An antibody Fv against a DC1 domain-containing protein

The target is a DC1 domain-containing protein from the banana family, Musaceae, and the sequence here may be just one domain of it. The modelled site is mostly loop, centred on the N-terminal stretch, with arginines set among aromatic and neutral polar residues.

Target sequence: MTRIRHFTHPNCVLTLTCQQSFICNGCGVAGYGNSYRCNRCDFDLHESCAKCPQSISCSMHCHSLTLTQSGGCRTCSVCCQTTSQLVYQCGPCGFVAHPLCVQGRRC

Starting Fv: VH: QITLKESGPTLVKPTQTLTLTCTFSGFSPVAPFALDSWIRQPPGKALEWLASIGLLGDKFYNPSLKSRLTVTKDTSKNQVVLTMTNMDPVDTATYYCARLTEWLEWYWGQGTLVTVSS VL: DIQMTQSPSSLSTSVGDRVTITCRASQDIERDVAWYQQKPGKAPKLLIYDATTLRSGVASRFSGSGSGTDFTFTISSLQPEDVATYFCQQDDNVRFTFGQGTKLEIK

Backbone model:
């Protein structure tokens, strides 16, 4: 069992927990199986969201993207769906994306 | 090599403001969590947490001292700064900075003794 | 705040003896305990974190156990260099608190 802290939920340790389903409080997208969870707060993250690097480069945008908490209600530049709290962005360029939409695209 | 180093004055007079700086090196720049804390230890006494600042600048203060404390962060210099106002001789202590990581491990600086006297 | 009550306050024993120190938390803190060694004039040295995880480079004679409210720190066979003050820390929430310490001496 792995226990971690994450900047999206600094007050609690998150414990890797097997669940049928959950909504990730980082990216807002449904998840199934394992989540990093705080039971007290009913807070869940995808394993992939919990492991997102703070800065990333990918082929979908020519500048580095920075991981941030945007407060939600943004439009993903990749999939055109609503984002949530956790996004990769390039502020000057207006590029915003879900962590899952840009993961695995690094060179 | 991971290091934390406290710097600042070692002697201050009563009523003065103490400013301490912690400089971090050797940590991953892409870690998804860091909580940087100031903790003090009066001679012969237990450790007391003062303040913390998170990765995104979120701040936490010991309620009994909150009115006297400010913690700030300069990410370009890898520094965290503590300011404590209205110093008194009872505030004489060794002041430590420490970092809690995403893997629940604590790293500590060597500490700096601050003496408050006239 | 979460009170950490440490026992005993001091201990005098012989080289080779098993040493046991306990901490009790005033509420359930899961596994959120760290154990430290501190020698006079020196910074605390982290030995154990997350209740049971031995820090890299720390001798295997040191161990930690417990969960919930009751935590134990053990030195399996006391060595002369282990003379120090030992204390626990709860890090379950961001208002960290520390045990008062146990002074360990050799007879």
């Amino acid at each position: 069992m792995t226990r971690i802290r994450h900047f999206t939920h600094p007050n609690c340790v998150l414990t890797l927990t097997c669940q049928q389903s959950f909504i990730c409080n980082g990216c807002g997208v449904a998840g199934y199986g394992n989540s990093y969870r705080c039971n007290r707060c009913d807070f869940d993250l995808h394993e992939s969201c919990a492991k997102c690097p703070q800065s990333i480069s990918c082929s979908m945008h020519c500048h580095s993207l920075t991981l941030t908490q945007s407060g939600g209600c943004r439009t993903c530049s990749v999939c055109c769906q609503t984002t949530s709290q956790l996004v990769y962005q390039c502020g000057p360029c207006g590029f915003v994306a879900h962590p899952l939409c840009v993961q695995g695209r690094r060179c | 090599q991971i290091t934390l180093k406290e710097s600042g004055p070692t002697l201050v007079k009563p009523t003065q403001t103490l400013t301490l700086t912690c400089t971090f090196s050797g940590f991953s720049p892409v870690a998804p969590f860091a909580l940087d804390s100031w903790i003090r230890q009066p001679p012969g006494k237990a450790l007391e947490w003062l303040a913390s600042i998170g990765l995104l600048g979120d701040k936490f203060y010991n309620p009994s001292l909150k009115s006297r404390l400010t913690v700030t962060k300069d990410t370009s210099k890898n520094q965290v700064v503590l300011t404590m106002t209205n110093m008194d001789p009872v505030d004489t202590a060794t002041y430590y900075c420490a970092r809690l990581t995403e893997w629940l491990e604590w790293y500590w600086g060597q500490g700096t003794l601050v003496t408050v006297s006239s | 705040d979460i009170q950490m009550t440490q026992s005993p306050s001091s201990l005098s024993t012989s080289v080779g003896d098993r040493v046991t120190i306990t901490c009790r938390a005033s509420q359930d803190i899961e596994r959120d305990v760290a154990w430290y060694q501190q020698k006079p004039g020196k910074a605390p040295k982290l030995l154990i974190y997350d209740a049971t995880t031995l820090r890299s480079g720390v001798a295997s004679r040191f161990s930690g156990s417990g969960s919930g409210t009751d935590f134990t720190f053990t030195i399996s066979s006391l060595q002369p260099e282990d003379v120090a003050t030992y204390f626990c820390q709860q890090d379950d929430n961001v208002r960290f608190t520390f045990g008062q310490g146990t002074k360990l001496e050799i007879k």

HC and LC mark the binder's heavy and light chains, and numbering runs sequentially along each chain. All structures and binding outcomes here are computational estimates, and none has been measured.

In the starting model, CDR-H3 lies along target R3 to R5, while CDR-H1 and CDR-H2 meet around target F7. LC E30, D32 and D50 form salt bridges with target R3, and CDR-L3 reaches target R5, N11 and R40. Each round makes one substitution in the parent, meaning the best design so far, and is judged against it.

Round 1. HC L104Y replaces a CDR-H3 leucine that nestles against target R3, I4, R5 and V13. Given this substitution, the variant is expected to bind less well than the parent, so leucine stays. The tyrosine cannot be placed with confidence, which leaves no new contacts to interpret. One possibility is that its longer, rigid ring does not fit the space the leucine fills.

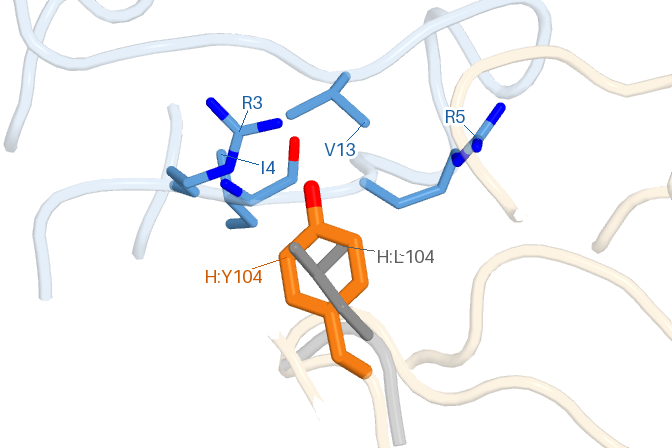
HC L104Y beside target R3, I4, R5 and V13, with the old side chain in gray, the new one in orange and target residues in blue. These views use one predicted model apiece and draw its polar contacts as dashes; the text counts only contacts that most of the models share.

Round 2. LC D92S removes the CDR-L3 carboxylate that forms a salt bridge with target R40. The predicted verdict on binding is neutral, and the parent is kept. Serine hydrogen bonds to target R40 through both backbone and side chain, which may make up for the lost ion pair.

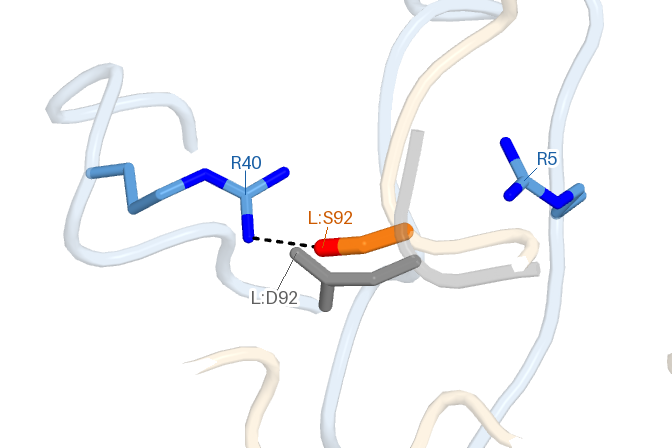
LC D92S with target R5 and R40.

Round 3. LC R31Q changes a CDR-L1 arginine that rests against target R3, placing like charges close together. Should glutamine be adopted, the target is predicted to be held about as tightly, so arginine remains. Glutamine keeps the contact without the charge. The repulsion probably costs little, perhaps because the surrounding LC acids offset it.

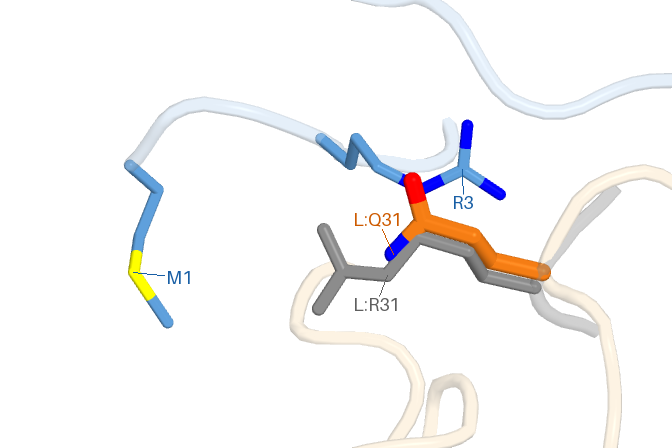
LC R31Q with target M1 and R3.

Round 4. HC L55V shortens a CDR-H2 leucine that touches target F7 and Q54. With valine, the variant is expected to match the parent, and it is not carried forward. Valine keeps target F7 but loses Q54, while the LC D92 backbone gains a hydrogen bond to target R5. Either the extra reach of leucine matters little or the two changes cancel.

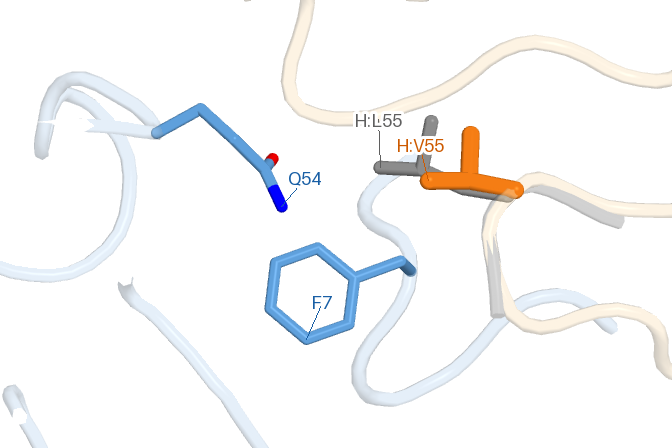
HC L55V with target F7 and Q54.

Round 5. LC V94T swaps a methyl for a hydroxyl on a CDR-L3 residue lying against target N11. Here the computed verdict is favorable, and the variant becomes the parent. Threonine hydrogen bonds to target N11, and the backbone of neighbouring LC N93 gains a hydrogen bond to target R5. A polar group of nearly the same shape probably suits the asparagine amide better, although a small adjustment of the loop may also contribute.

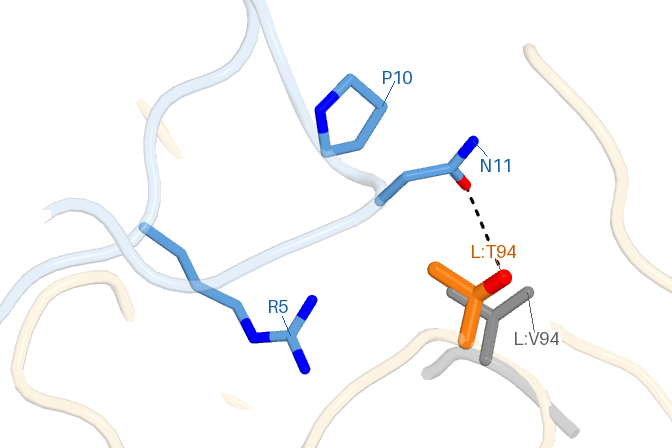
LC V94T with target R5, P10 and N11.

Round 6. HC W103Y puts a smaller aromatic in place of a CDR-H3 tryptophan that has no consistent contact with the target in this parent. Were it adopted, the modelled grip would be much the same, so tryptophan stays. Tyrosine leans on target M1 and I4, but contacts so near a chain terminus, which is often mobile, may be worth little.

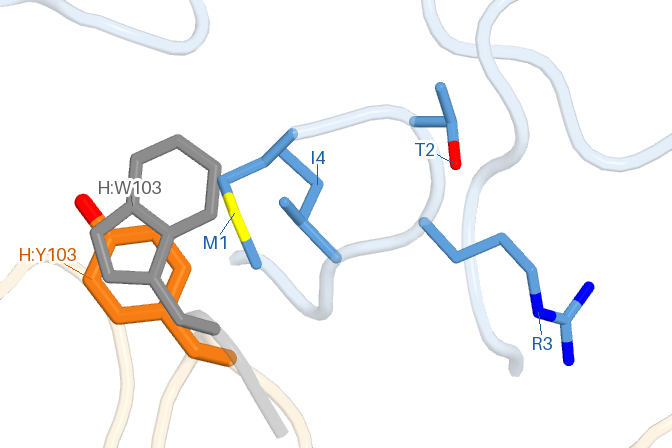
HC W103Y with target M1, T2, R3 and I4.

Round 7. HC F60M replaces a CDR-H2 phenylalanine that sits against target P10. Given methionine, the variant is expected to bind about as well as the parent, which is retained. The new side chain finds no lasting partner on the target. Aromatic rings often stack well on proline, but this contact seems dispensable.

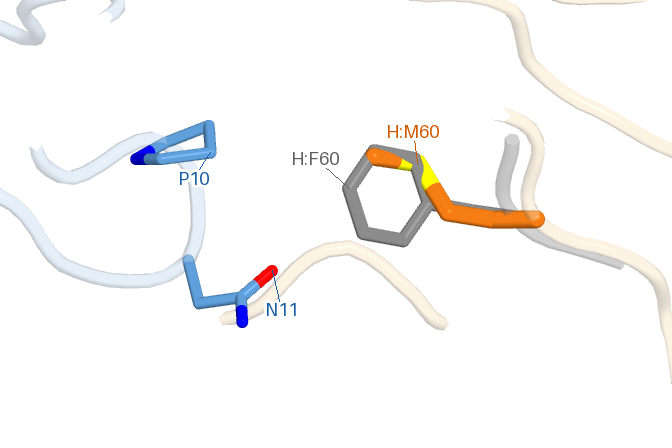
HC F60M with target P10 and N11.

Round 8. LC R95E reverses the charge of a CDR-L3 residue that makes no persistent target contact. For this reversal the prediction is neutral, and arginine is kept. Glutamate does not engage the target either, and the hydrogen bond from LC T94 to target N11 disappears. That suggests this bond alone does not account for the gain in round 5.

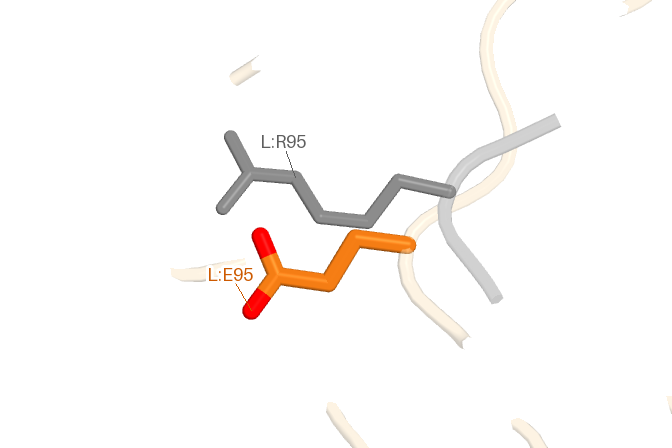
LC R95E, with no target residue near enough to be drawn.

Round 9. LC D92S again removes the salt bridge to target R40, now in the parent carrying LC T94. Should serine go in, the target is predicted to be held about equally well, so aspartate stays. This time serine only grazes target R5, N11, C12 and V13. With no hydrogen bonds to target R40 to compensate, the simpler reading is that the salt bridge contributes little.

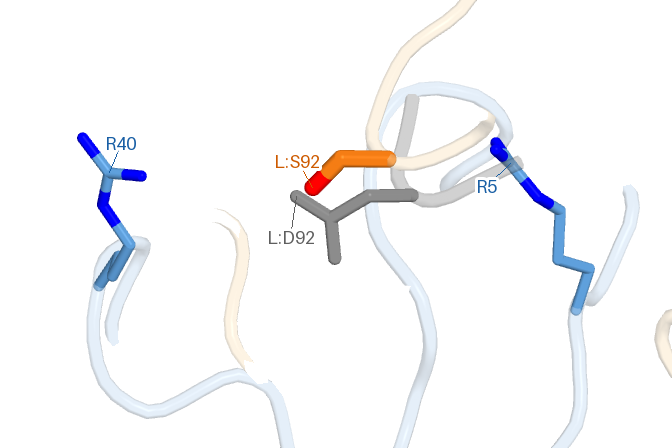
LC D92S with target R5 and R40.

Round 10. HC F33T puts a small polar residue in place of a CDR-H1 phenylalanine that contacts target R5, H6 and P10. With this substitution, the variant is expected to surpass the parent in binding, and it is carried forward. Threonine itself only brushes target F7, but its neighbours change partners. HC A34 now meets target R5 and HC L35 meets target P10, while HC P32 gives up its contact with target H6 and its backbone hydrogen bond with F7. Farther away, the LC D92 backbone gains a hydrogen bond to target R40, and LC T94 loses its bond to target N11. Removing the bulky ring probably lets CDR-H1 settle into a better overall fit.

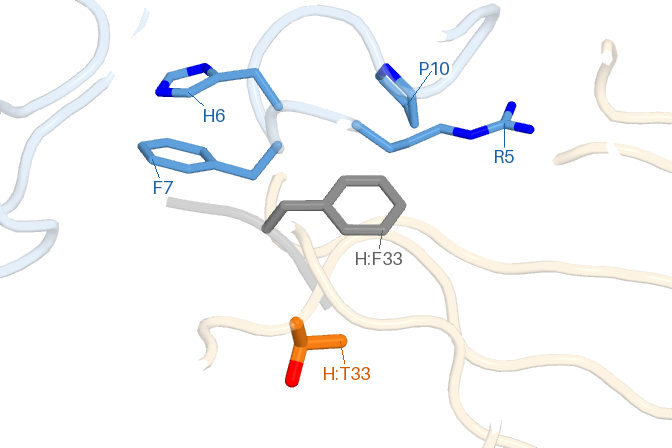
HC F33T with target R5, H6, F7 and P10.

Round 11. HC L56Q introduces an amide where a CDR-H2 leucine lies against target F7 and T8. The predicted effect on binding is favorable, making this the new parent. Glutamine stays against target F7 and adds a hydrogen bond to target Q69. It seems to suit a mixed surface, offering methylenes to the ring and a polar tip to the amide beyond.

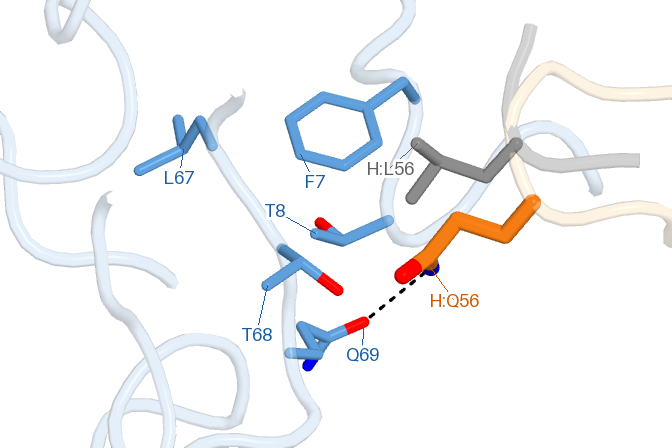
HC L56Q with target F7, T8, L67, T68 and Q69.

Round 12. HC L100D places an acid in CDR-H3 where leucine rests on target R5. Should it be adopted, the target is expected to be held more weakly, so leucine remains. Aspartate does form a salt bridge with target R5, and LC D32 picks up target V13, but LC N93 loses its backbone hydrogen bond to target R5. The ion pair may not repay the cost of stripping water from a carboxylate in a spot that previously held a nonpolar group.

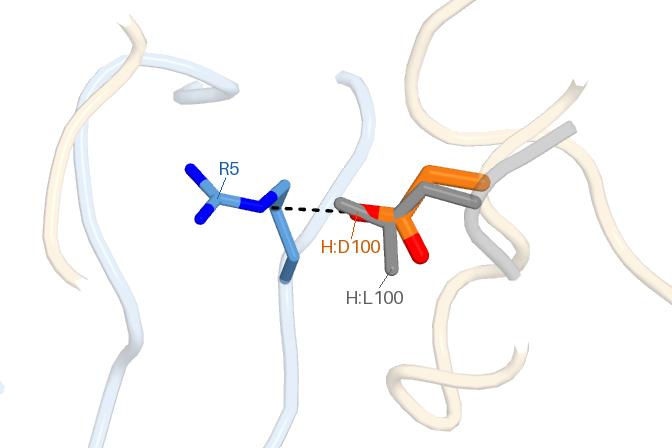
HC L100D with target R5.

Round 13. HC A34S adds a hydroxyl to the CDR-H1 alanine that now touches target R5. Given serine, predicted binding is level with the parent, and alanine is kept. Serine preserves the contact and hydrogen bonds to the backbone of target R5. That bond probably just replaces one each partner could make with water.

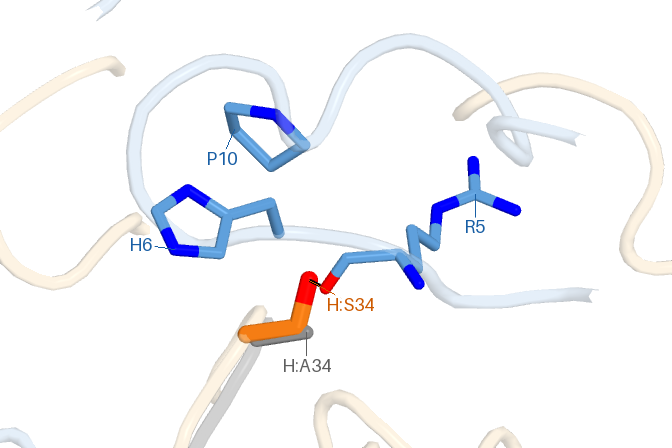
HC A34S with target R5, H6 and P10.

Round 14. LC D92Y exchanges the CDR-L3 aspartate paired with target R40 for a large aromatic. The computed verdict is neutral, leaving the parent unchanged. Tyrosine lies along target R40 and hydrogen bonds to it through backbone and side chain. Since aspartate, serine and tyrosine all fare alike, this position appears tolerant of changes in both size and charge.

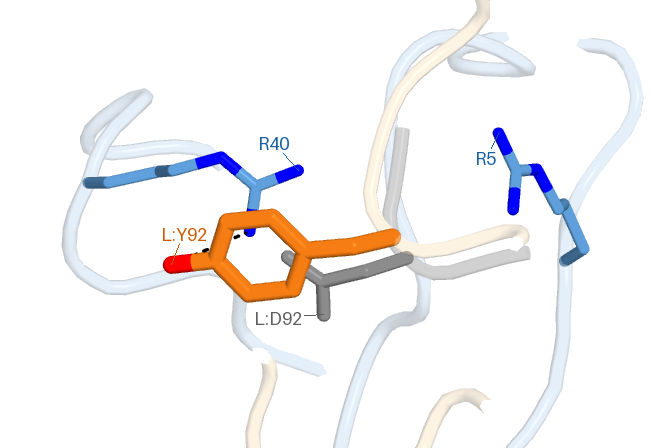
LC D92Y with target R5 and R40.

Round 15. LC R31Q returns in the current parent, where the CDR-L1 arginine still sits near the positive charge of target R3. Were glutamine adopted, the modelled hold on the target would be about the same, so it is not taken up. It rests against target R3 as in round 3, again suggesting that there is little repulsion to relieve.

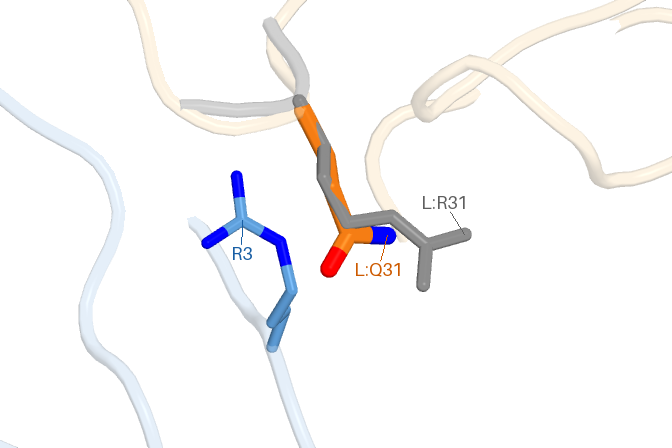
LC R31Q with target R3.

Round 16. HC L100V trims the CDR-H3 leucine on target R5 while keeping it nonpolar. With valine, the variant is expected to roughly equal the parent, and leucine stays. Valine scarcely reaches target R5. As with aspartate, LC D32 gains target V13 and LC N93 loses its backbone hydrogen bond to target R5. Those shared changes are therefore unlikely to explain round 12, which points to the carboxylate itself as the liability.

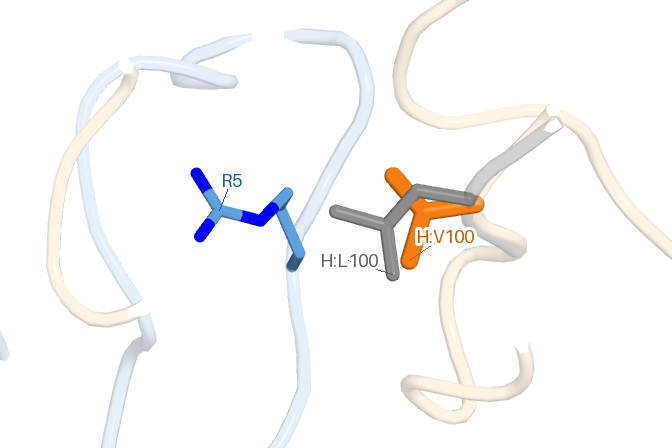
HC L100V with target R5.

Round 17. HC Q56F puts an aromatic ring in place of the CDR-H2 glutamine that touches target F7 and hydrogen bonds to target Q69. The predicted verdict is unfavorable, and glutamine is retained. Phenylalanine spreads over target F7, T68, Q69 and L86 but cannot make the hydrogen bond. Elsewhere, HC T33 loses a backbone hydrogen bond to target Q54, and HC E102 trades its packing against target R5 and H6 for I4. The ring probably sacrifices a good polar match and disturbs the neighbouring loops as well.

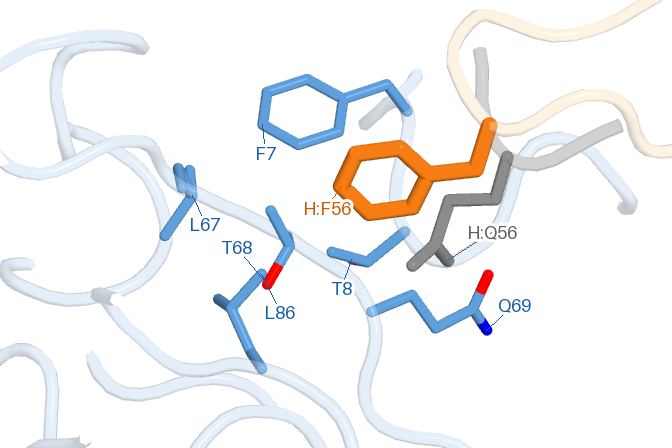
HC Q56F with target F7, T8, L67, T68, Q69 and L86.

The best design overall is the one from round 11, carrying LC V94T, HC F33T and HC L56Q. It is predicted to bind far better than the starting Fv, and its interface is modelled with confidence.

Final Fv: VH: QITLKESGPTLVKPTQTLTLTCTFSGFSPVAPTALDSWIRQPPGKALEWLASIGLQGDKFYNPSLKSRLTVTKDTSKNQVVLTMTNMDPVDTATYYCARLTEWLEWYWGQGTLVTVSS VL: DIQMTQSPSSLSTSVGDRVTITCRASQDIERDVAWYQQKPGKAPKLLIYDATTLRSGVASRFSGSGSGTDFTFTISSLQPEDVATYFCQQDDNTRFTFGQGTKLEIK

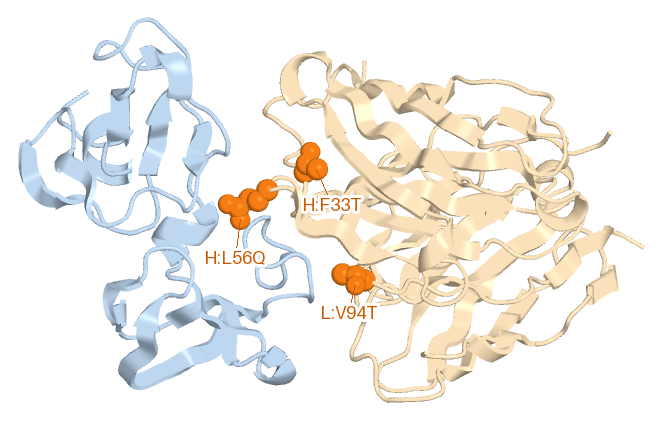
The whole final complex, with the target in pale blue, the binder in pale orange and the side chains of LC V94T, HC F33T and HC L56Q as orange spheres.

The predictions favor a binder that follows the target's N-terminal loop with backbone hydrogen bonds and moderately sized side chains. Target R5 is the hub, bonded to the backbones of HC E102, LC D91 and LC N93 and flanked by HC A34, L100 and L104. Here the models prefer leucine to tyrosine at HC 104, and accept leucine or valine at HC 100 and alanine or serine at HC 34. LC E30, D32 and D50 pair with target R3, and HC E102 also hydrogen bonds to target F7 and Q54, though no substitution tests these acids.

Around that core, the favored residues are neutral and polar: threonine at HC 33, which seems to let CDR-H1 settle, glutamine at HC 56 between target F7 and Q69, and threonine at LC 94 beside target N11. HC 55, 60 and 103 and LC 31, 92 and 95 tolerate the substitutions tried, with no predicted gain. The predictions argue against aromatic bulk at HC 33, 56 and 104 and against aspartate at HC 100, even where such a residue offers broader contact or a new salt bridge.